# Nanobody substitutions at a Trypanosoma ubiquitin-like domain

A phenylalanine, flanked in sequence by an arginine and a glutamate, lies on a strand of the target, a ubiquitin-like domain-containing protein from Trypanosoma. The nanobody meets this strand, a nearby helix and the loop after it. All structures here are computed, and every effect on binding is a judgment drawn from a prediction of the interface, not a measurement.

Target sequence: MSETIPVSVQCCEGRFELSVDSNHTLRDVLRQFKREVAALDPINLEEYVVNHEGKLLLDDSVTLQTVGVKKDSVFVLVRKACCPAASPEKDEDDM

Starting nanobody: EVQLVESGGGLVQPGGSLRLSCAASGRILGIRQTAWYRQAPGKGRELVAGINSGGIIKYADSVKGRFTISRDNAKNTLYLQMNSLRPEDTAVYYCVAVILVQDLDPDGFPRFSFYWGQGTLVTVSS

The predicted pose of the binder on its target:
């Protein structure tokens, strides 16, 4: 059975609930969020890093299971400029 | 519980017109944004027309000048007027909305959820 879990993406406007496949990567979740929420209100996800349970997830190619995501986990979008220690220079292309 | 129900699809000849409706029902505290997407056979879903969080209307280039999106806030209903239909407009059309479902959660944040309708088929053929 595929495992679909409810999670949220949080930004300054609020929390946006979405259902994700636990075998997907953080990158897949952010692409889903962009397609469903940001299609009409563009957001440059390259300006953000994700915080999950107090930890910055710098590698978006990890699966949700690997980082311990569970039902109702919250991914907080944090601007890279606000996190100098966790924001190495990155190209606009996603790694 | 919120539901989106599309109607108005059908078979129409090239050059014809259809008007799609999407009625939103249930406990709706607000609608942040709403849109029509479509999915042609063997292709991915694509944005057709939408109304963003600031009320700005956006159209895909392929439908500009032919399709008109509108909504009736009193009825919580979204419309898509499709004129000058072409065979490449054949697709299942989906209504999509981002809806405020909780004004403030326990952490003090407004909470939004995504809703998709079941789709309505539009076939443009001779």

Numbering is sequential along each chain, and residues belong to the nanobody unless marked as the target's. At the start, CDR3 pairs its backbone with target Arg15 and Glu17 and covers target Phe16, while CDR1 and CDR2 reach target Asp41.

## Design 1

How does Ser53→Arg/Phe114→Pro compare with the start?

Result: The calculation favors the pair, which becomes the running best. In CDR2, Arg53 gives up serine's hydrogen bonds to target Asp41 and finds no steady partner. In CDR3, Pro114 rests on target Val37, whereas phenylalanine lay against target Glu36. Neither substitution can be credited alone.

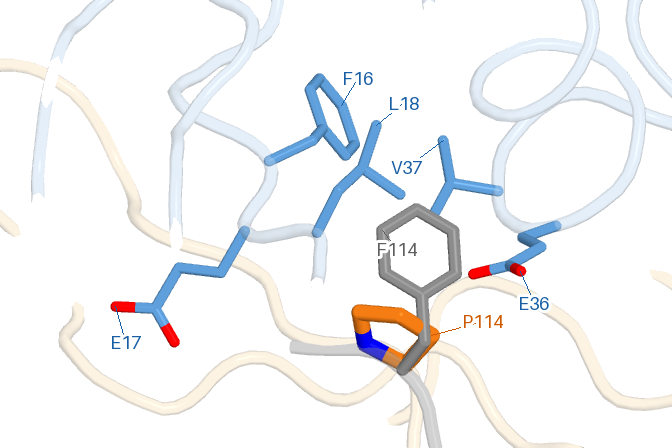
Phe114→Pro near target Glu36 and Val37, with the old side chain gray, the new one orange and target residues blue. Each close-up shows one of several predicted models, with close polar atoms joined by dashes; the description keeps to bonds found in a majority of the models.

## Design 2

What does Phe112→Ile do in CDR3?

Result: It is disfavored. Isoleucine keeps the backbone hydrogen bonds to target Arg15 and Glu17 and still touches target Phe16, but Arg32 loses its salt bridge to target Asp41. A branched side chain may fit here less well than a flat ring.

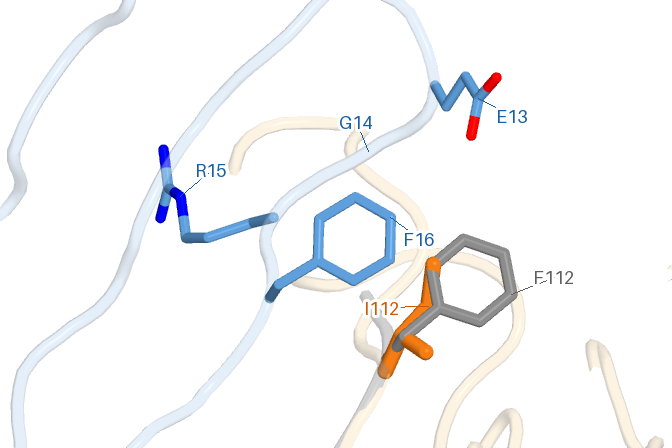
Phe112→Ile beside target Arg15 and Phe16.

## Design 3

How does Phe112→Tyr fare at the same position?

Result: Tyrosine is favored and joins the running best. It preserves the backbone pairing and the packing against target Phe16, while Lys58 leaves target Leu40. The added hydroxyl has no evident partner, so the contacts do not explain the gain.

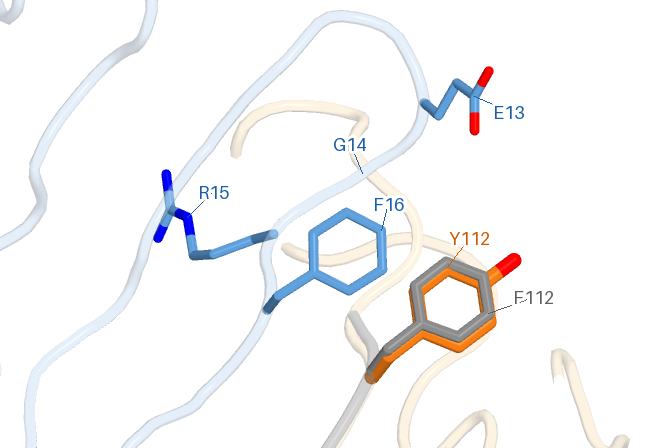
Phe112→Tyr beside target Glu13, Arg15 and Phe16.

## Design 4

What follows from Arg111→Val in CDR3?

Result: The calculation is about indifferent, and the running best keeps arginine. Valine gives up the salt bridge to target Glu17 but lies against both it and target Arg15, whose bridge to Asp107 also lapses. Valine suits extended strands, which may offset these losses.

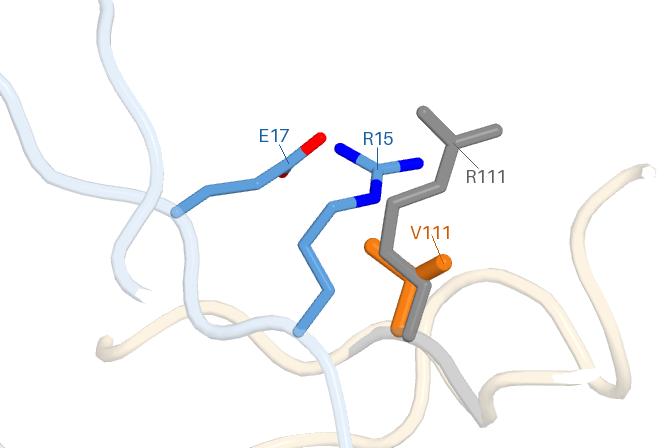
Arg111→Val with target Arg15 and Glu17.

## Design 5

What is the effect of Asp107→Asn/Tyr112→Ile?

Result: This CDR3 pair is strongly disfavored. It removes a charge that paired with target Arg15 and the ring that met target Phe16. The nanobody cannot be placed reliably, so its new contacts are unknown.

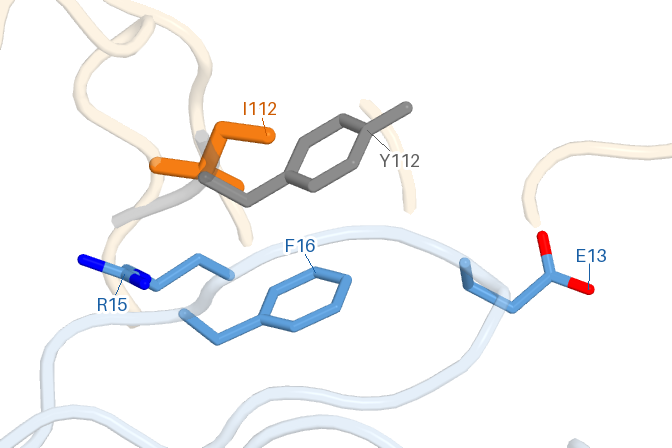
Tyr112→Ile near target Arg15 and Phe16.

## Design 6

Where does Arg32→Asn/Tyr112→Met stand?

Result: The calculation strongly disfavors it. In CDR1, Arg32 bridged target Glu13 and Asp41 and, like Tyr112, touched target Phe16. No dependable arrangement emerges, perhaps because short asparagine and flexible methionine cover this patch poorly.

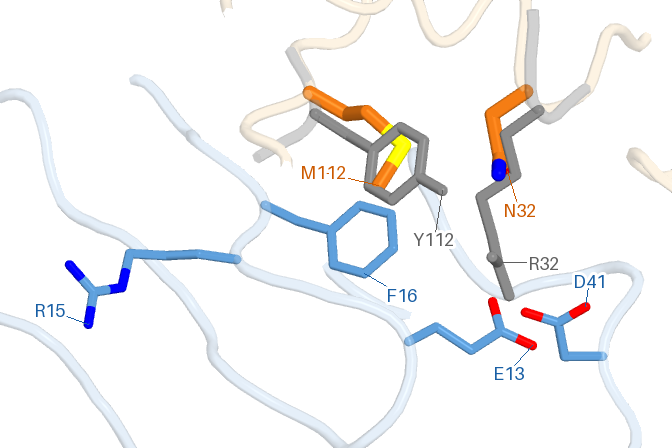
Arg32→Asn/Tyr112→Met among target Glu13, Phe16 and Asp41.

## Design 7

How does the interface respond to Asp105→Gln/Arg111→Tyr?

Result: The combination is heavily disfavored. CDR3 loses salt bridges to target Arg15 and Glu17. Gln105 has no lasting contact, although Tyr111 leans on and hydrogen-bonds to target Arg15. Since design 4 tolerates losing Arg111, the missing aspartate or tyrosine's bulk is the likelier cause.

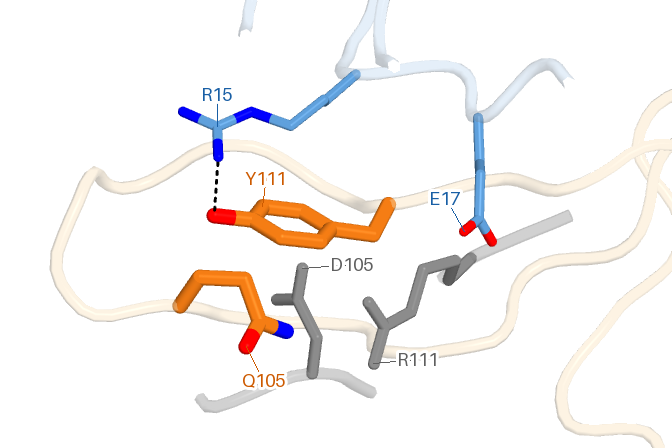
Asp105→Gln/Arg111→Tyr with target Arg15 and Glu17.

## Design 8

What happens with Gln33→Gly in CDR1?

Result: Glycine is disfavored by a wide margin. Glutamine hydrogen-bonded to the backbone of target Val37 and rested on target Leu40, whereas glycine only grazes that leucine. The substitution probably removes an anchor at the end of the target helix and may also loosen CDR1.

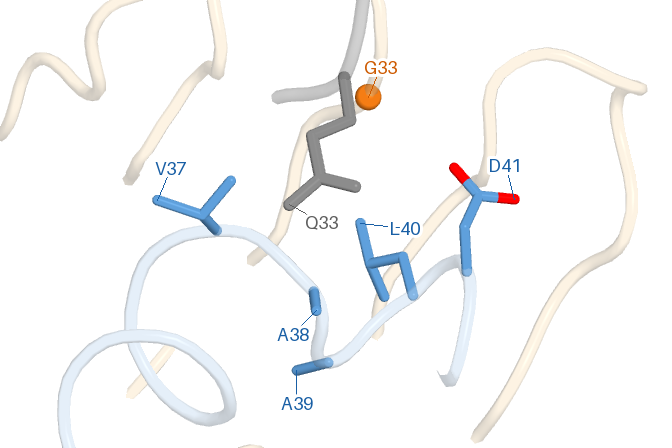
Gln33→Gly near target Val37 and Leu40.

## Design 9

How does Arg111→Glu/Pro114→Lys compare with the running best?

Result: It is strongly disfavored by the calculation. Arg111 paired with target Glu17 and Pro114 sat on target Val37, but the new complex is too uncertain to assign contacts. Repulsion between glutamates could contribute, as could a charged lysine beside nonpolar valine.

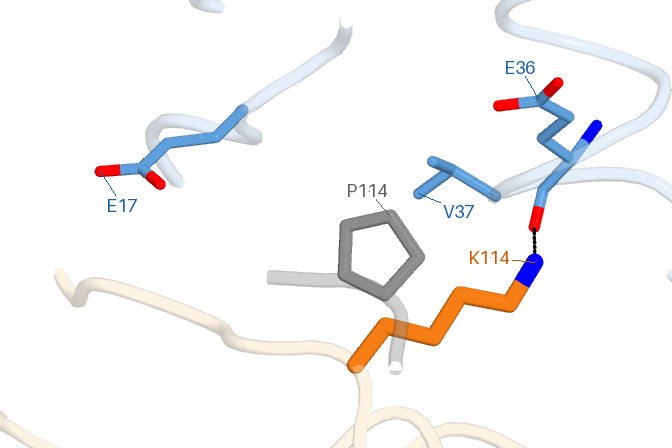
Pro114→Lys near target Glu17, Glu36 and Val37.

## Design 10

What comes of Arg111→Lys/Tyr112→Ala?

Result: The calculation heavily disfavors this pair and gives no trustworthy placement. Lysine retains the positive charge that faced target Glu17, while alanine removes the ring against target Phe16. The lost ring is the more plausible cause, though it is not isolated here.

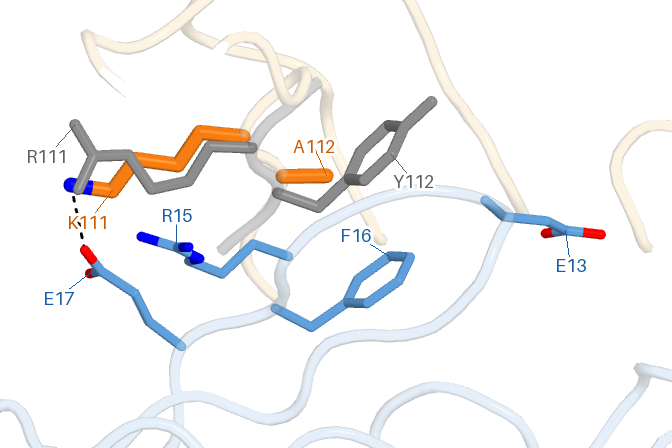
Arg111→Lys/Tyr112→Ala beside target Arg15, Phe16 and Glu17.

## Design 11

How does Asp105→Tyr/Tyr112→Glu fare?

Result: It is strongly disfavored. Tyr105 trades the salt bridge to target Arg15 for packing there and a hydrogen bond to target Ser8. Glu112 still touches target Phe16 but loses the backbone bond to target Arg15. Arg32 also loses both salt bridges and its contact with target Phe16, suggesting that an acid at 112 disturbs the surrounding patch.

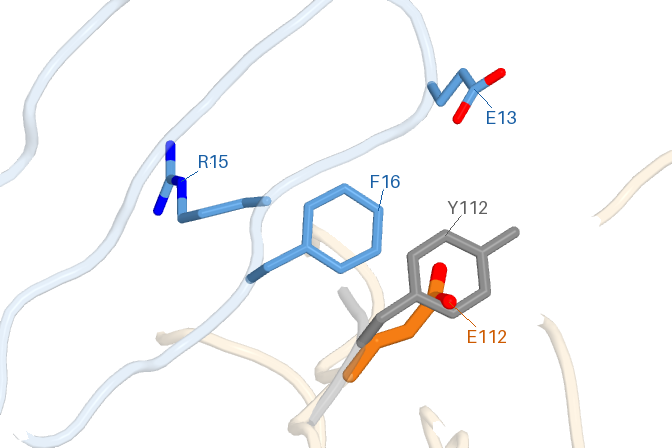
Tyr112→Glu near target Glu13, Arg15 and Phe16.

## Design 12

What about Tyr112→Glu/Ser113→Lys?

Result: The calculation disfavors it, though less severely than design 11. The same losses appear at positions 112 and 32, while Lys113 replaces serine's hydrogen bond to target Glu17 with a salt bridge. That bridge, or the retained Asp105, may soften the penalty.

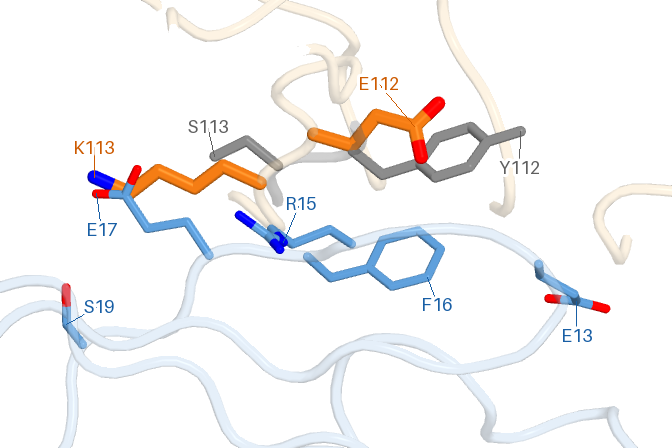
Tyr112→Glu/Ser113→Lys beside target Phe16 and Glu17.

## Design 13

What does Phe109→Leu do in CDR3?

Result: Leucine is neither clearly favored nor disfavored, so phenylalanine stays. Both lie against target Gln10 and Gly14, suggesting that this contact can use a nonpolar side chain without an aromatic ring.

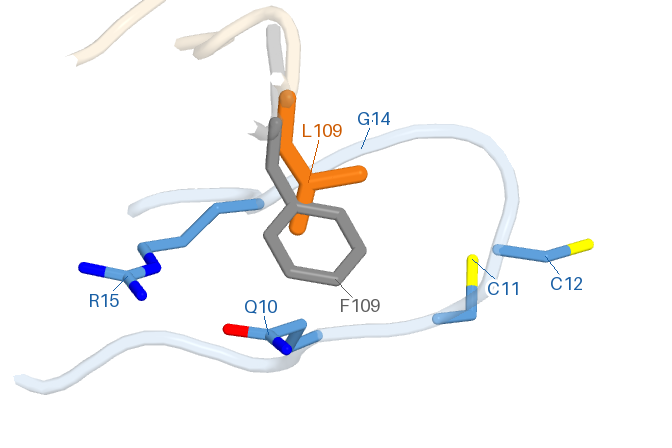
Phe109→Leu near target Gln10 and Gly14.

## Design 14

Where does Arg32→Tyr/Arg111→Val stand?

Result: Favored by the calculation, this pair becomes the running best. Tyr32 gives up arginine's salt bridges, lies against target Glu13, Phe16 and Asp41, and hydrogen-bonds to that aspartate. Arg53 now bridges to target Glu13, and Val98 touches target Phe16. Val111 again trades its salt bridge for packing across target Arg15 and Glu17. Because valine alone changes little, Tyr32 probably drives the gain, although the two may cooperate.

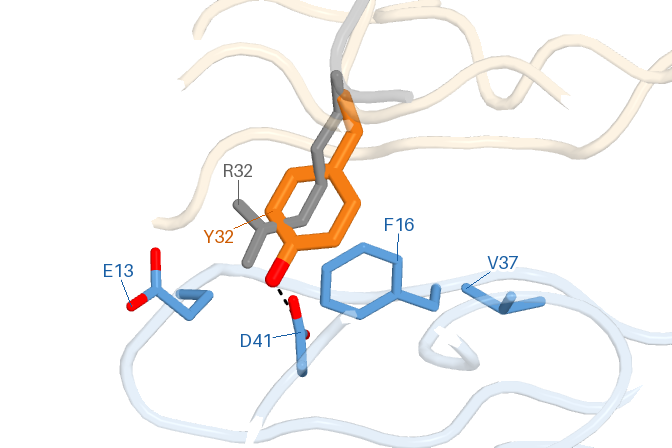
Arg32→Tyr among target Glu13, Phe16 and Asp41.

## Design 15

What is the effect of Gln33→Arg/Asp103→Pro?

Result: The pair is strongly disfavored. Arg33 touches target Val37, but the hydrogen bond moves from that residue's backbone to the backbone of target Glu36. Tyr32 loses some packing, and Asp105 loses its bridge to target Arg15. Position 103 in CDR3 has no steady contact before or after, yet proline could reshape the loop, so either substitution may be responsible.

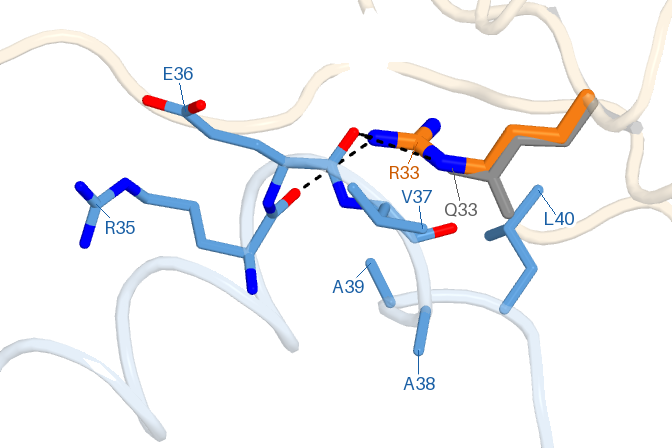
Gln33→Arg near target Glu36, Val37 and Leu40.

## Design 16

How does Phe109→Trp/Tyr112→Phe fare?

Result: The calculation disfavors it. The larger Trp109 keeps target Gln10 but exchanges target Gly14 for target Cys12, while Phe112 retains tyrosine's contacts. Design 3 suggests that losing the hydroxyl contributes, and tryptophan's share is unknown.

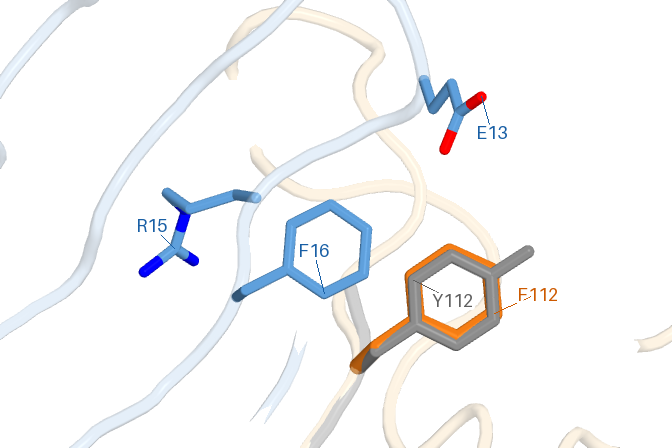
Tyr112→Phe beside target Arg15 and Phe16.

## What the predictions favor

Design 14 is the overall best, carrying Arg32→Tyr/Ser53→Arg/Arg111→Val/Phe112→Tyr/Phe114→Pro. It is strongly favored over the start, and its predicted interface is moderately confident.

Final nanobody: EVQLVESGGGLVQPGGSLRLSCAASGRILGIYQTAWYRQAPGKGRELVAGINRGGIIKYADSVKGRFTISRDNAKNTLYLQMNSLRPEDTAVYYCVAVILVQDLDPDGFPVYSPYWGQGTLVTVSS

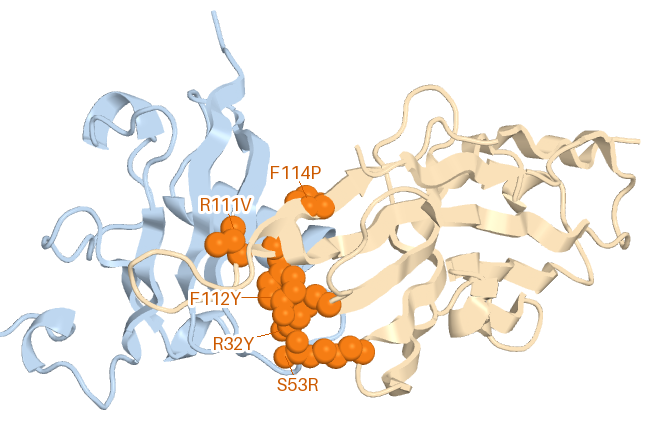
The final complex, with the target pale blue, the nanobody pale orange and side chains that differ from the start as orange spheres.

The predictions favor a CDR3 that pairs its backbone with the target strand and sets an aromatic ring at 112, preferably tyrosine, against target Phe16. In CDR1, they favor glutamine at 33 for the backbone of target Val37 and, alongside Val111, tyrosine at 32 across target Glu13, Phe16 and Asp41. The best design also matches Asp105 to target Arg15, Arg53 to target Glu13 and Pro114 to target Val37, though none of these is tested alone.

Position 109 accepts phenylalanine or leucine, and 111 accepts arginine or valine. The predictions argue against glycine at 33 and nonaromatic residues at 112 and, from paired substitutions only, against removing the acid at 105 or placing one at 111 opposite target Glu17.